# Mutating a minibinder against a Streptomyces glyoxalase

The target is a glyoxalase from Streptomyces.

Target sequence: MEIKAFIIDAVDPEPVAAFWSELLDWPVAGRTGPYIWLRRENGTVLGIQRVDERKTVKNRMHLDLAASDFAAEQRRVEALGGRRLEGYDDGGFLVMADPEGNEFCIIPDEPFDLDDEGRTNYQS

Starting binder: SAVLREDISSEKLSEGVYEVRVDLYLPPDVSAKDAGLLLFDALDEFLAARGISLYRARSIEADLEPREDDLYAMMVFEVDVNQ

A model of the two together, with the target as the first chain:
Amino acid sequence: MEIKAFIIDAVDPEPVAAFWSELLDWPVAGRTGPYIWLRRENGTVLGIQRVDERKTVKNRMHLDLAASDFAAEQRRVEALGGRRLEGYDDGGFLVMADPEGNEFCIIPDEPFDLDDEGRTNYQS
Amino acid sequence: SAVLREDISSEKLSEGVYEVRVDLYLPPDVSAKDAGLLLFDALDEFLAARGISLYRARSIEADLEPREDDLYAMMVFEVDVNQ
């Protein structure tokens, strides 16, 4: 059994698909029925499914997106119609929302490296 | 596995850029979700058979048409192998 797709629900799927497409640099790869499909390359698929019901509670699943410049990515998220969520523990990550309030996190791109002697260093 | 008929054609637009049309004829009870995933599987298999294992694609045109005896699913892709 394999993961074929992740699905995000939206009442207004076109703005939500545009947000995720630009944020991830994944083109709109197709549309079928209520689905707008985003695809990185010939790999993982993200579907934006049109639904009738608005989001009313926190989602019980979210994506973690790796980034190296949190301030720059927060500005980009905001320019695309998303926002930073307040009131969460930000112990080295950001909690964000898409245009319809679907939560996701921005996490460190490289949690550690090796120094010139091959030793592990964690960045926090 | 449930594809009744598959027609795929392609045209080179420029160096490393292709237009690929995929037409699938599916059992009438196939969902819109599965139709979309089958279109991507067909594209991937077609390109892999031609030695193209990494590419980006966007749809230029898409259609999903329920019919009496089947479900017609179609996408036209612009495929870029330079990325």

Every structure and every effect on binding described here comes from computation, not from experiment.

## Step 1: Arg56Leu

Arg56, on the binder's third strand, forms a salt bridge with target Asp25 and hydrogen-bonds to its backbone. Following Arg56Leu, the complex is predicted to be less stable. No reliable model emerges, but leucine's side chain can make neither interaction, which probably explains the loss. Arg56 stays.

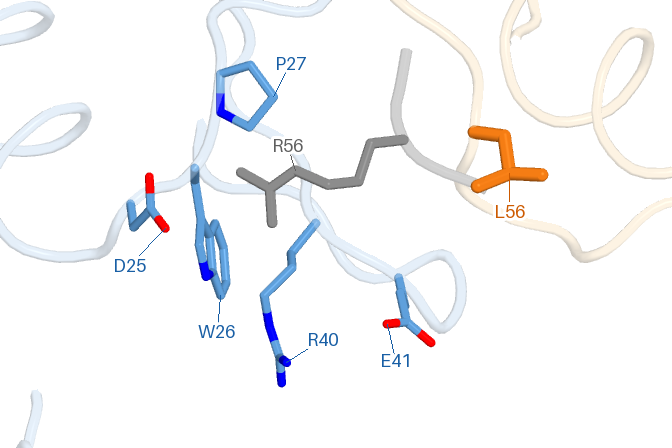
Arg56Leu near target Asp25 and Pro27, with the old side chain gray, the new one orange and target residues blue. The close-ups each come from a single predicted structure, whose polar contacts are dashed; some don't hold up in repeat predictions, and the text doesn't count them.

## Step 2: Lys33Gln and Leu37Phe

In the binder's first helix, Lys33 rests against target Tyr35 and Trp37, and Leu37 touches the same tryptophan. Think of Lys33Gln with Leu37Phe as a predicted downgrade to binding. The new contacts are uncertain, and neither mutation can be blamed alone. Both are dropped.

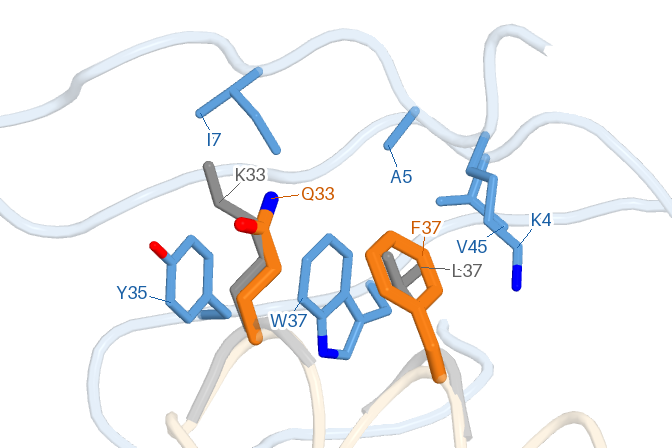
Leu37Phe and Lys33Gln beside target Lys4, Tyr35 and Trp37.

## Step 3: Lys33Leu and Phe40Tyr

Binder Lys33 contacts target Tyr35 and Trp37, while Phe40, further along the helix, sits among target Ala29, Trp37, Arg39 and Val45. With Lys33Leu and Phe40Tyr, the predicted affinity falls sharply. The variant cannot be placed reliably. Tyrosine's hydroxyl may suit this largely nonpolar patch poorly, or the lysine may be missed.

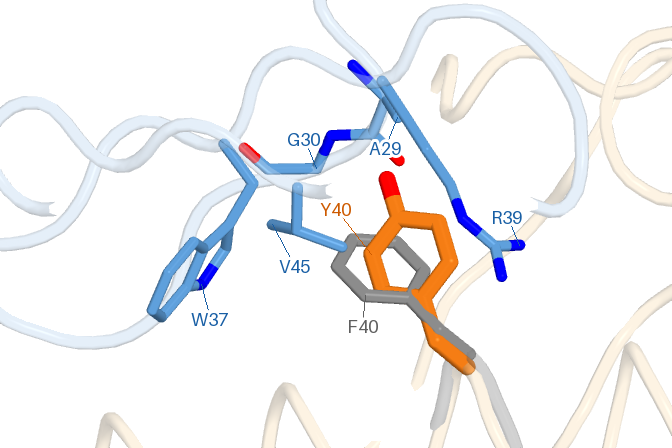
Phe40Tyr, overlaid on the earlier pose, among target Ala29, Trp37, Arg39 and Val45.

## Step 4: Leu37Phe and Leu54Ser

Binder Leu37 touches target Trp37, and Leu54, in a binder loop, leans on target Glu41. Set against the starting design, the predicted affinity of the Leu37Phe and Leu54Ser variant comes out far ahead.

Phe37 reaches target Lys4 and Ala5 as well as Trp37, while Ser54 only grazes target Glu41 and Asn42. The ring's wider packing may help, as may removing a greasy side chain from polar surroundings. If the ring is responsible, Lys33Gln probably masked its benefit in step 2. Both mutations carry forward.

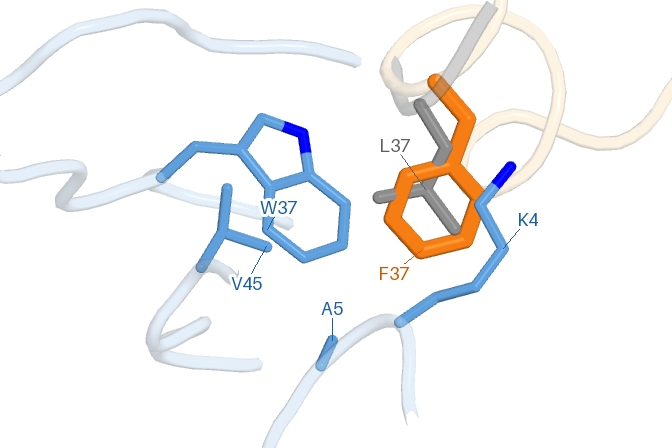
Leu37Phe beside target Lys4, Ala5 and Trp37.

## Step 5: Phe40Asp and Arg58Asn

Binder Phe40 covers the patch around target Trp37 and Val45, whereas Arg58, on the third strand, merely brushes target Pro27, Val28 and Ala29. Following Phe40Asp and Arg58Asn, the modelled complex is much less stable than with the best design so far. Its geometry is uncertain, but replacing a well-packed ring with a charge is the likelier cause.

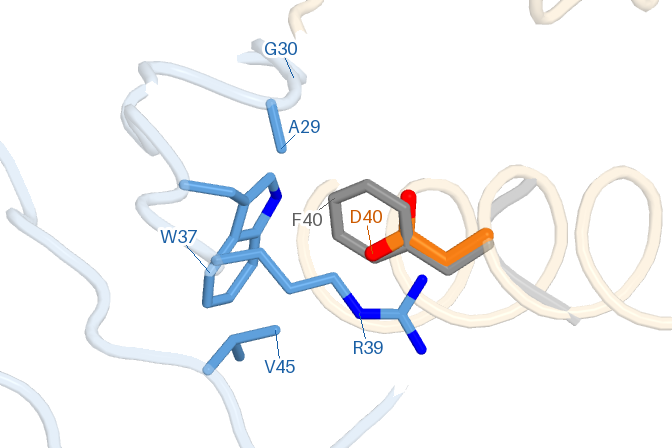
Phe40Asp, overlaid on the earlier pose, near target Trp37, Arg39 and Val45.

## Step 6: Tyr55Ser and Ala62Asp

The binder's loop residue Tyr55 lies against target Asn42, and its strand residue Ala62 against target Arg31. Think of Tyr55Ser with Ala62Asp as a computed downgrade. Ser55 touches target Glu41 instead, and Asp62 still meets Arg31. Binder Ser53 and Arg56 lose hydrogen bonds, and Phe40 leaves target Val45, suggesting that the disturbance spreads.

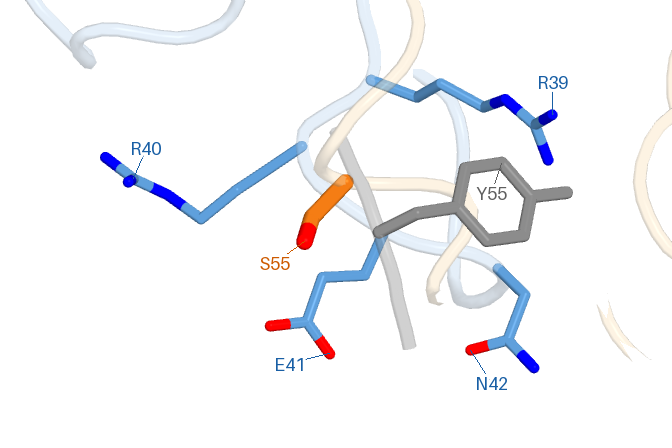
Tyr55Ser near target Glu41 and Asn42.

## Step 7: Ser59Thr

Ser59, on the binder's third strand, pairs backbone to backbone with target Val28 and touches Ala29. With Ser59Thr, the expected affinity drops steeply. Thr59 keeps the pairing and adds hydrogen bonds to the backbone of target Ala29 and Gly30, although binder Ala62 loses target Arg31. These contacts do not explain so large a fall.

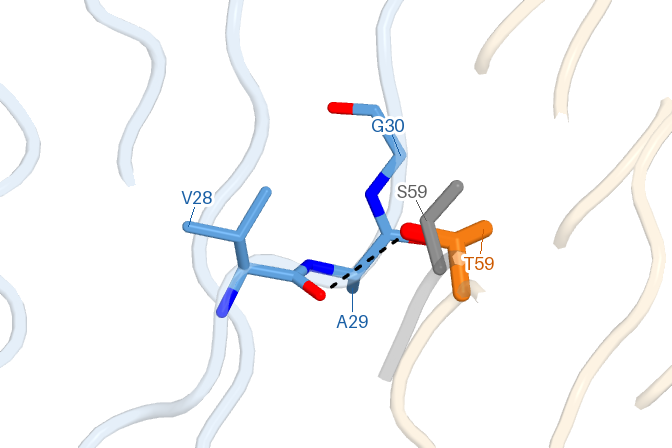
Ser59Thr alongside target Val28, Ala29 and Gly30.

## Step 8: Phe37Lys and Arg56Asn

Binder Phe37 contacts target Lys4, Ala5 and Trp37, while Arg56 bridges to target Asp25, close to the like-charged Arg40. Against the best design so far, the Phe37Lys and Arg56Asn variant comes out far behind in predicted affinity. There is no dependable structure, but losing both the ring and the salt bridge plausibly outweighs any relief from repulsion.

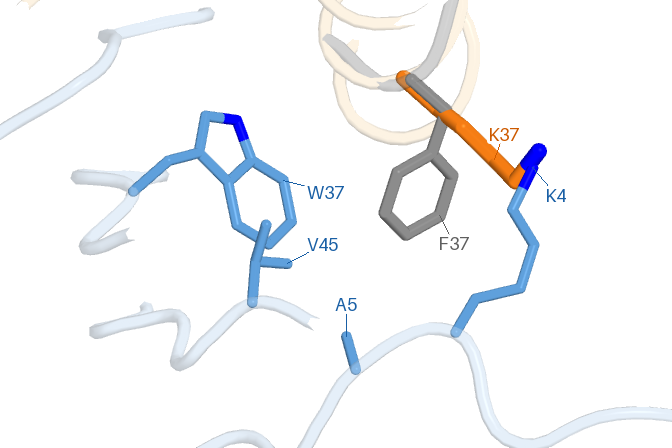
Phe37Lys, overlaid on the earlier pose, near target Lys4, Ala5 and Trp37.

## Step 9: Arg58Leu and Ser59Ala

Binder Arg58 skims target Pro27 through Ala29, and Ser59 pairs with target Val28. Following Arg58Leu and Ser59Ala, the complex is predicted to be more stable.

Leu58 settles against target Pro27, and Ala59 keeps the backbone bond while touching target Ala29 and Gly30. Binder Ser54 also gains a hydrogen bond to target Glu41. Nonpolar side chains seem to suit this nonpolar stretch, though the credit cannot be divided. Both mutations are kept.

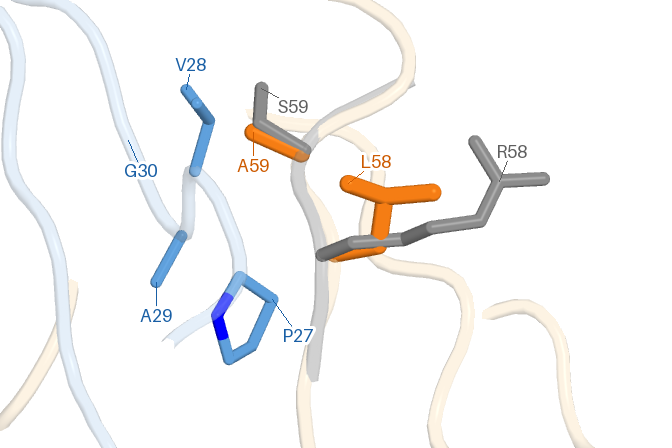
Ser59Ala and Arg58Leu along target Pro27 to Gly30.

## Step 10: Phe37Leu and Asp44Val

On the binder's first helix, Phe37 spans target Lys4, Ala5 and Trp37, and Asp44 forms a salt bridge with target Arg39. Think of Phe37Leu with Asp44Val as a major downgrade to predicted binding. The arrangement is unresolved, but reduced packing and a missing charge pair could both contribute.

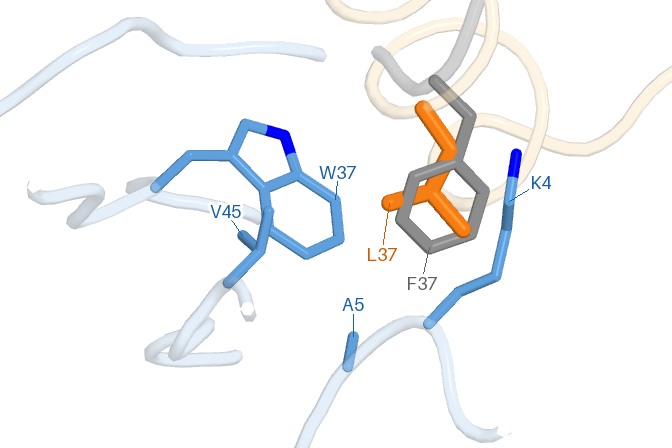
Phe37Leu beside target Lys4, Ala5 and Trp37.

## Step 11: Leu58Ile and Ala59Trp

Binder Leu58 touches target Pro27, and Ala59 lies along target Val28 to Gly30. With Leu58Ile and Ala59Trp, the computed affinity falls. Ile58 retains the proline contact, and Trp59 extends to target Arg31. However, binder Phe40 loses target Gly30 and Ser54 loses its bond to Glu41, so the added bulk may shift the binder.

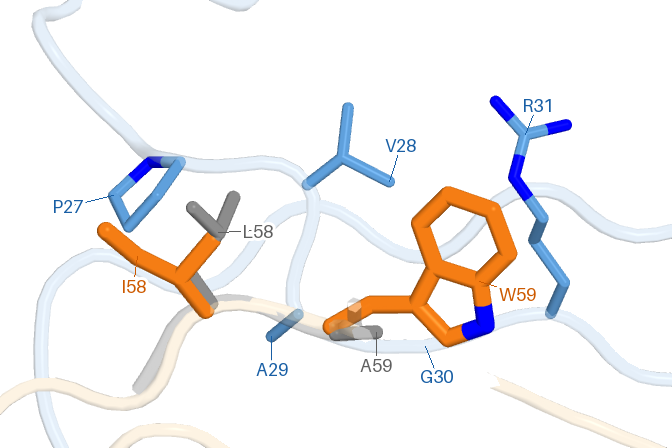
Ala59Trp and Leu58Ile along target Pro27 to Arg31.

## Step 12: Asp44Tyr

Binder Asp44 pairs its charge with target Arg39. The predicted affinity of the Asp44Tyr variant comes out behind that of the best design so far. Tyr44 hardly reaches target Asn42, the salt bridge is gone, and binder Phe37 and Phe40 lose some packing. The bridge probably helps seat the helix.

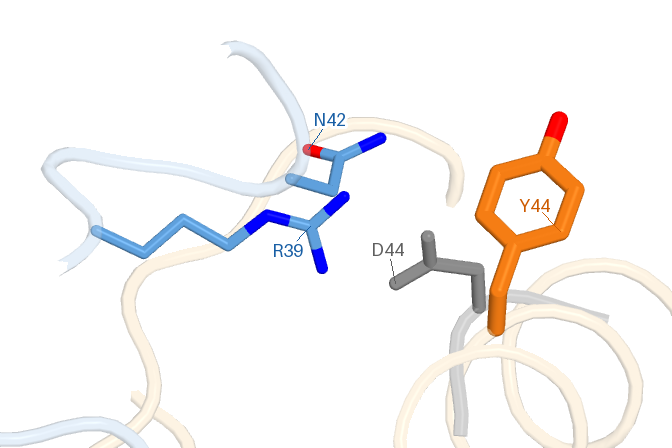
Asp44Tyr near target Arg39 and Asn42.

## Step 13: Ser14Gly and Ala59Asp

Ser14, on the binder's first strand, has no lasting target contact, while Ala59 adjoins target Val28 to Gly30. Following Ser14Gly and Ala59Asp, the modelled complex is less stable. Asp59 gains a salt bridge with target Arg31, but binder Phe40 loses target Gly30. Confining a charge here may be costly, or glycine may loosen the first strand.

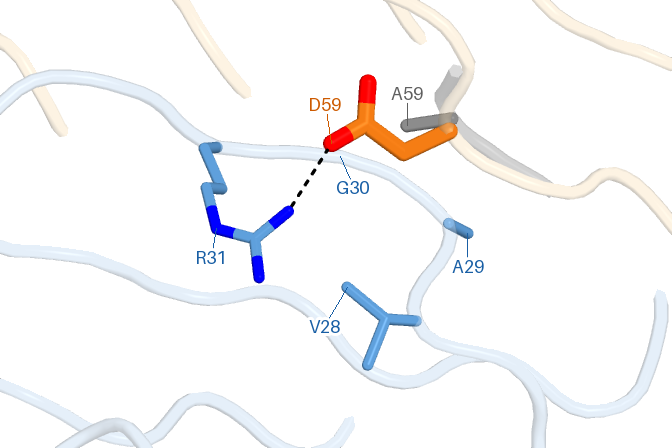
Ala59Asp alongside target Val28 to Arg31.

## Step 14: Ala59Lys

Binder Ala59 sits against target Ala29 and Gly30. Think of Ala59Lys as a large predicted downgrade. No trustworthy placement is found, but lysine may be too long for the site, and target Arg31 could repel it.

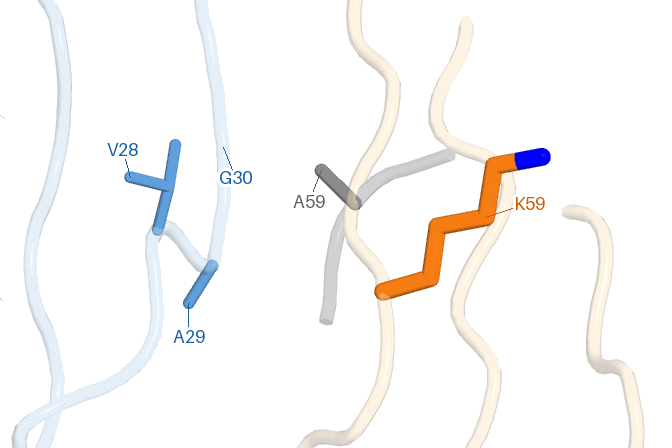
Ala59Lys, overlaid on the earlier pose, beside target Val28 to Gly30.

## Step 15: Met75Asn

Met75, on the binder's fourth strand, rests on target Gly30. With Met75Asn, the predicted affinity rises. Asn75 hydrogen-bonds to the backbone of target Arg31, suggesting that a short amide suits this accessible backbone better than a nonpolar chain does. The mutation carries forward.

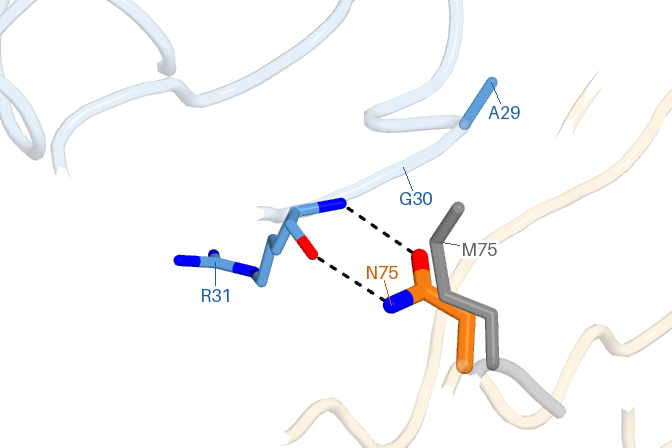
Met75Asn near target Ala29, Gly30 and Arg31.

## Step 16: Ala59Val

Binder Ala59 now pairs with target Val28 and touches Gly30. Against the best design so far, the Ala59Val variant comes out behind in computed affinity. Val59 keeps the backbone bond and contacts target Val28 through Arg31. As with threonine, a branched side chain may fit awkwardly between closely paired strands.

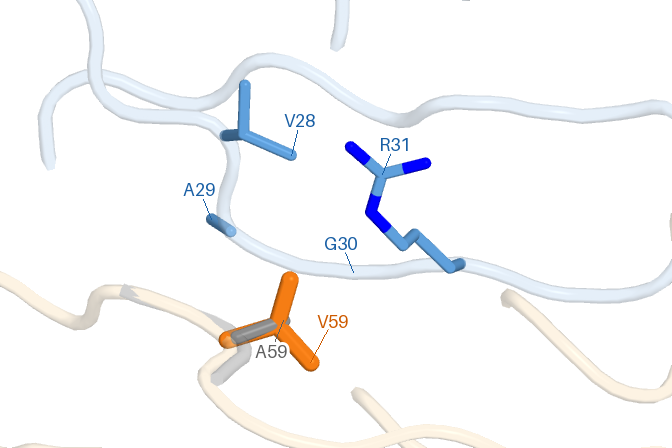
Ala59Val alongside target Val28 to Arg31.

## Step 17: Ala59Pro and Asn75Gln

Binder Ala59 and Asn75 bond to the target backbone at Val28 and Arg31, respectively. Following Ala59Pro and Asn75Gln, the complex is predicted to be far less stable. Gln75 bonds to the backbone of target Ala29 and Arg31, but proline has no amide hydrogen, and the pairing with Val28 disappears. That loss is the likelier cause, though neither mutation is tested alone.

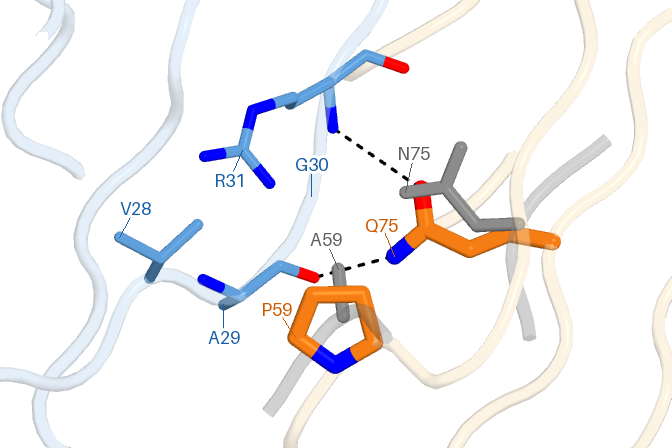
Ala59Pro and Asn75Gln near target Val28 to Arg31.

## The resulting design

The best design overall comes from step 15 and carries Leu37Phe, Leu54Ser, Arg58Leu, Ser59Ala and Met75Asn. It is predicted to bind far better than the starting design, and its interface is modelled with confidence.

Final binder: SAVLREDISSEKLSEGVYEVRVDLYLPPDVSAKDAGFLLFDALDEFLAARGISSYRALAIEADLEPREDDLYAMNVFEVDVNQ

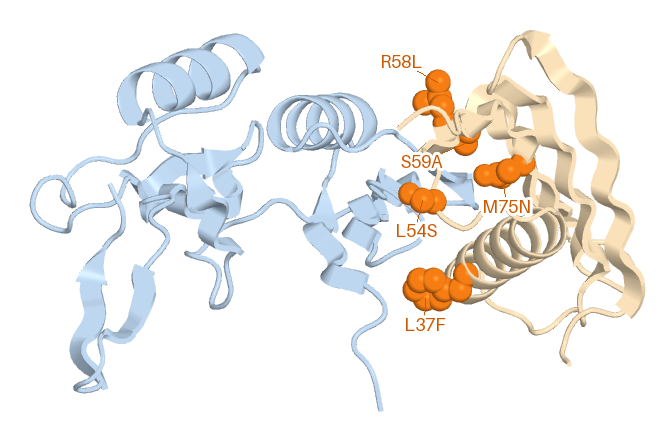
The final complex, with the target pale blue, the binder pale orange and side chains that differ from the start as orange spheres.

## What this target wants from a binder

On the binder's helix, the predictions favor phenylalanines at 37 and 40 around target Trp37, with Lys33 against target Tyr35. They also favor two charge pairs: binder Asp44 with target Arg39, and binder Arg56 with target Asp25.

Along target Pro27 to Arg31, they favor a close approach to the backbone. That means a small alanine at binder position 59, leucine at 58 and a hydrogen-bonding asparagine at 75. In the binder's loop, the preferred design has Ser54 and Tyr55, although these positions, like 33, 37 and 58, change only alongside others.

The predictions argue against removing the helix's aromatic rings, breaking either charge pair, or placing a branched, bulky or charged residue or a proline at 59. At that position, extra contacts repeatedly accompany weaker predicted binding, so a close fit appears to matter more than reach.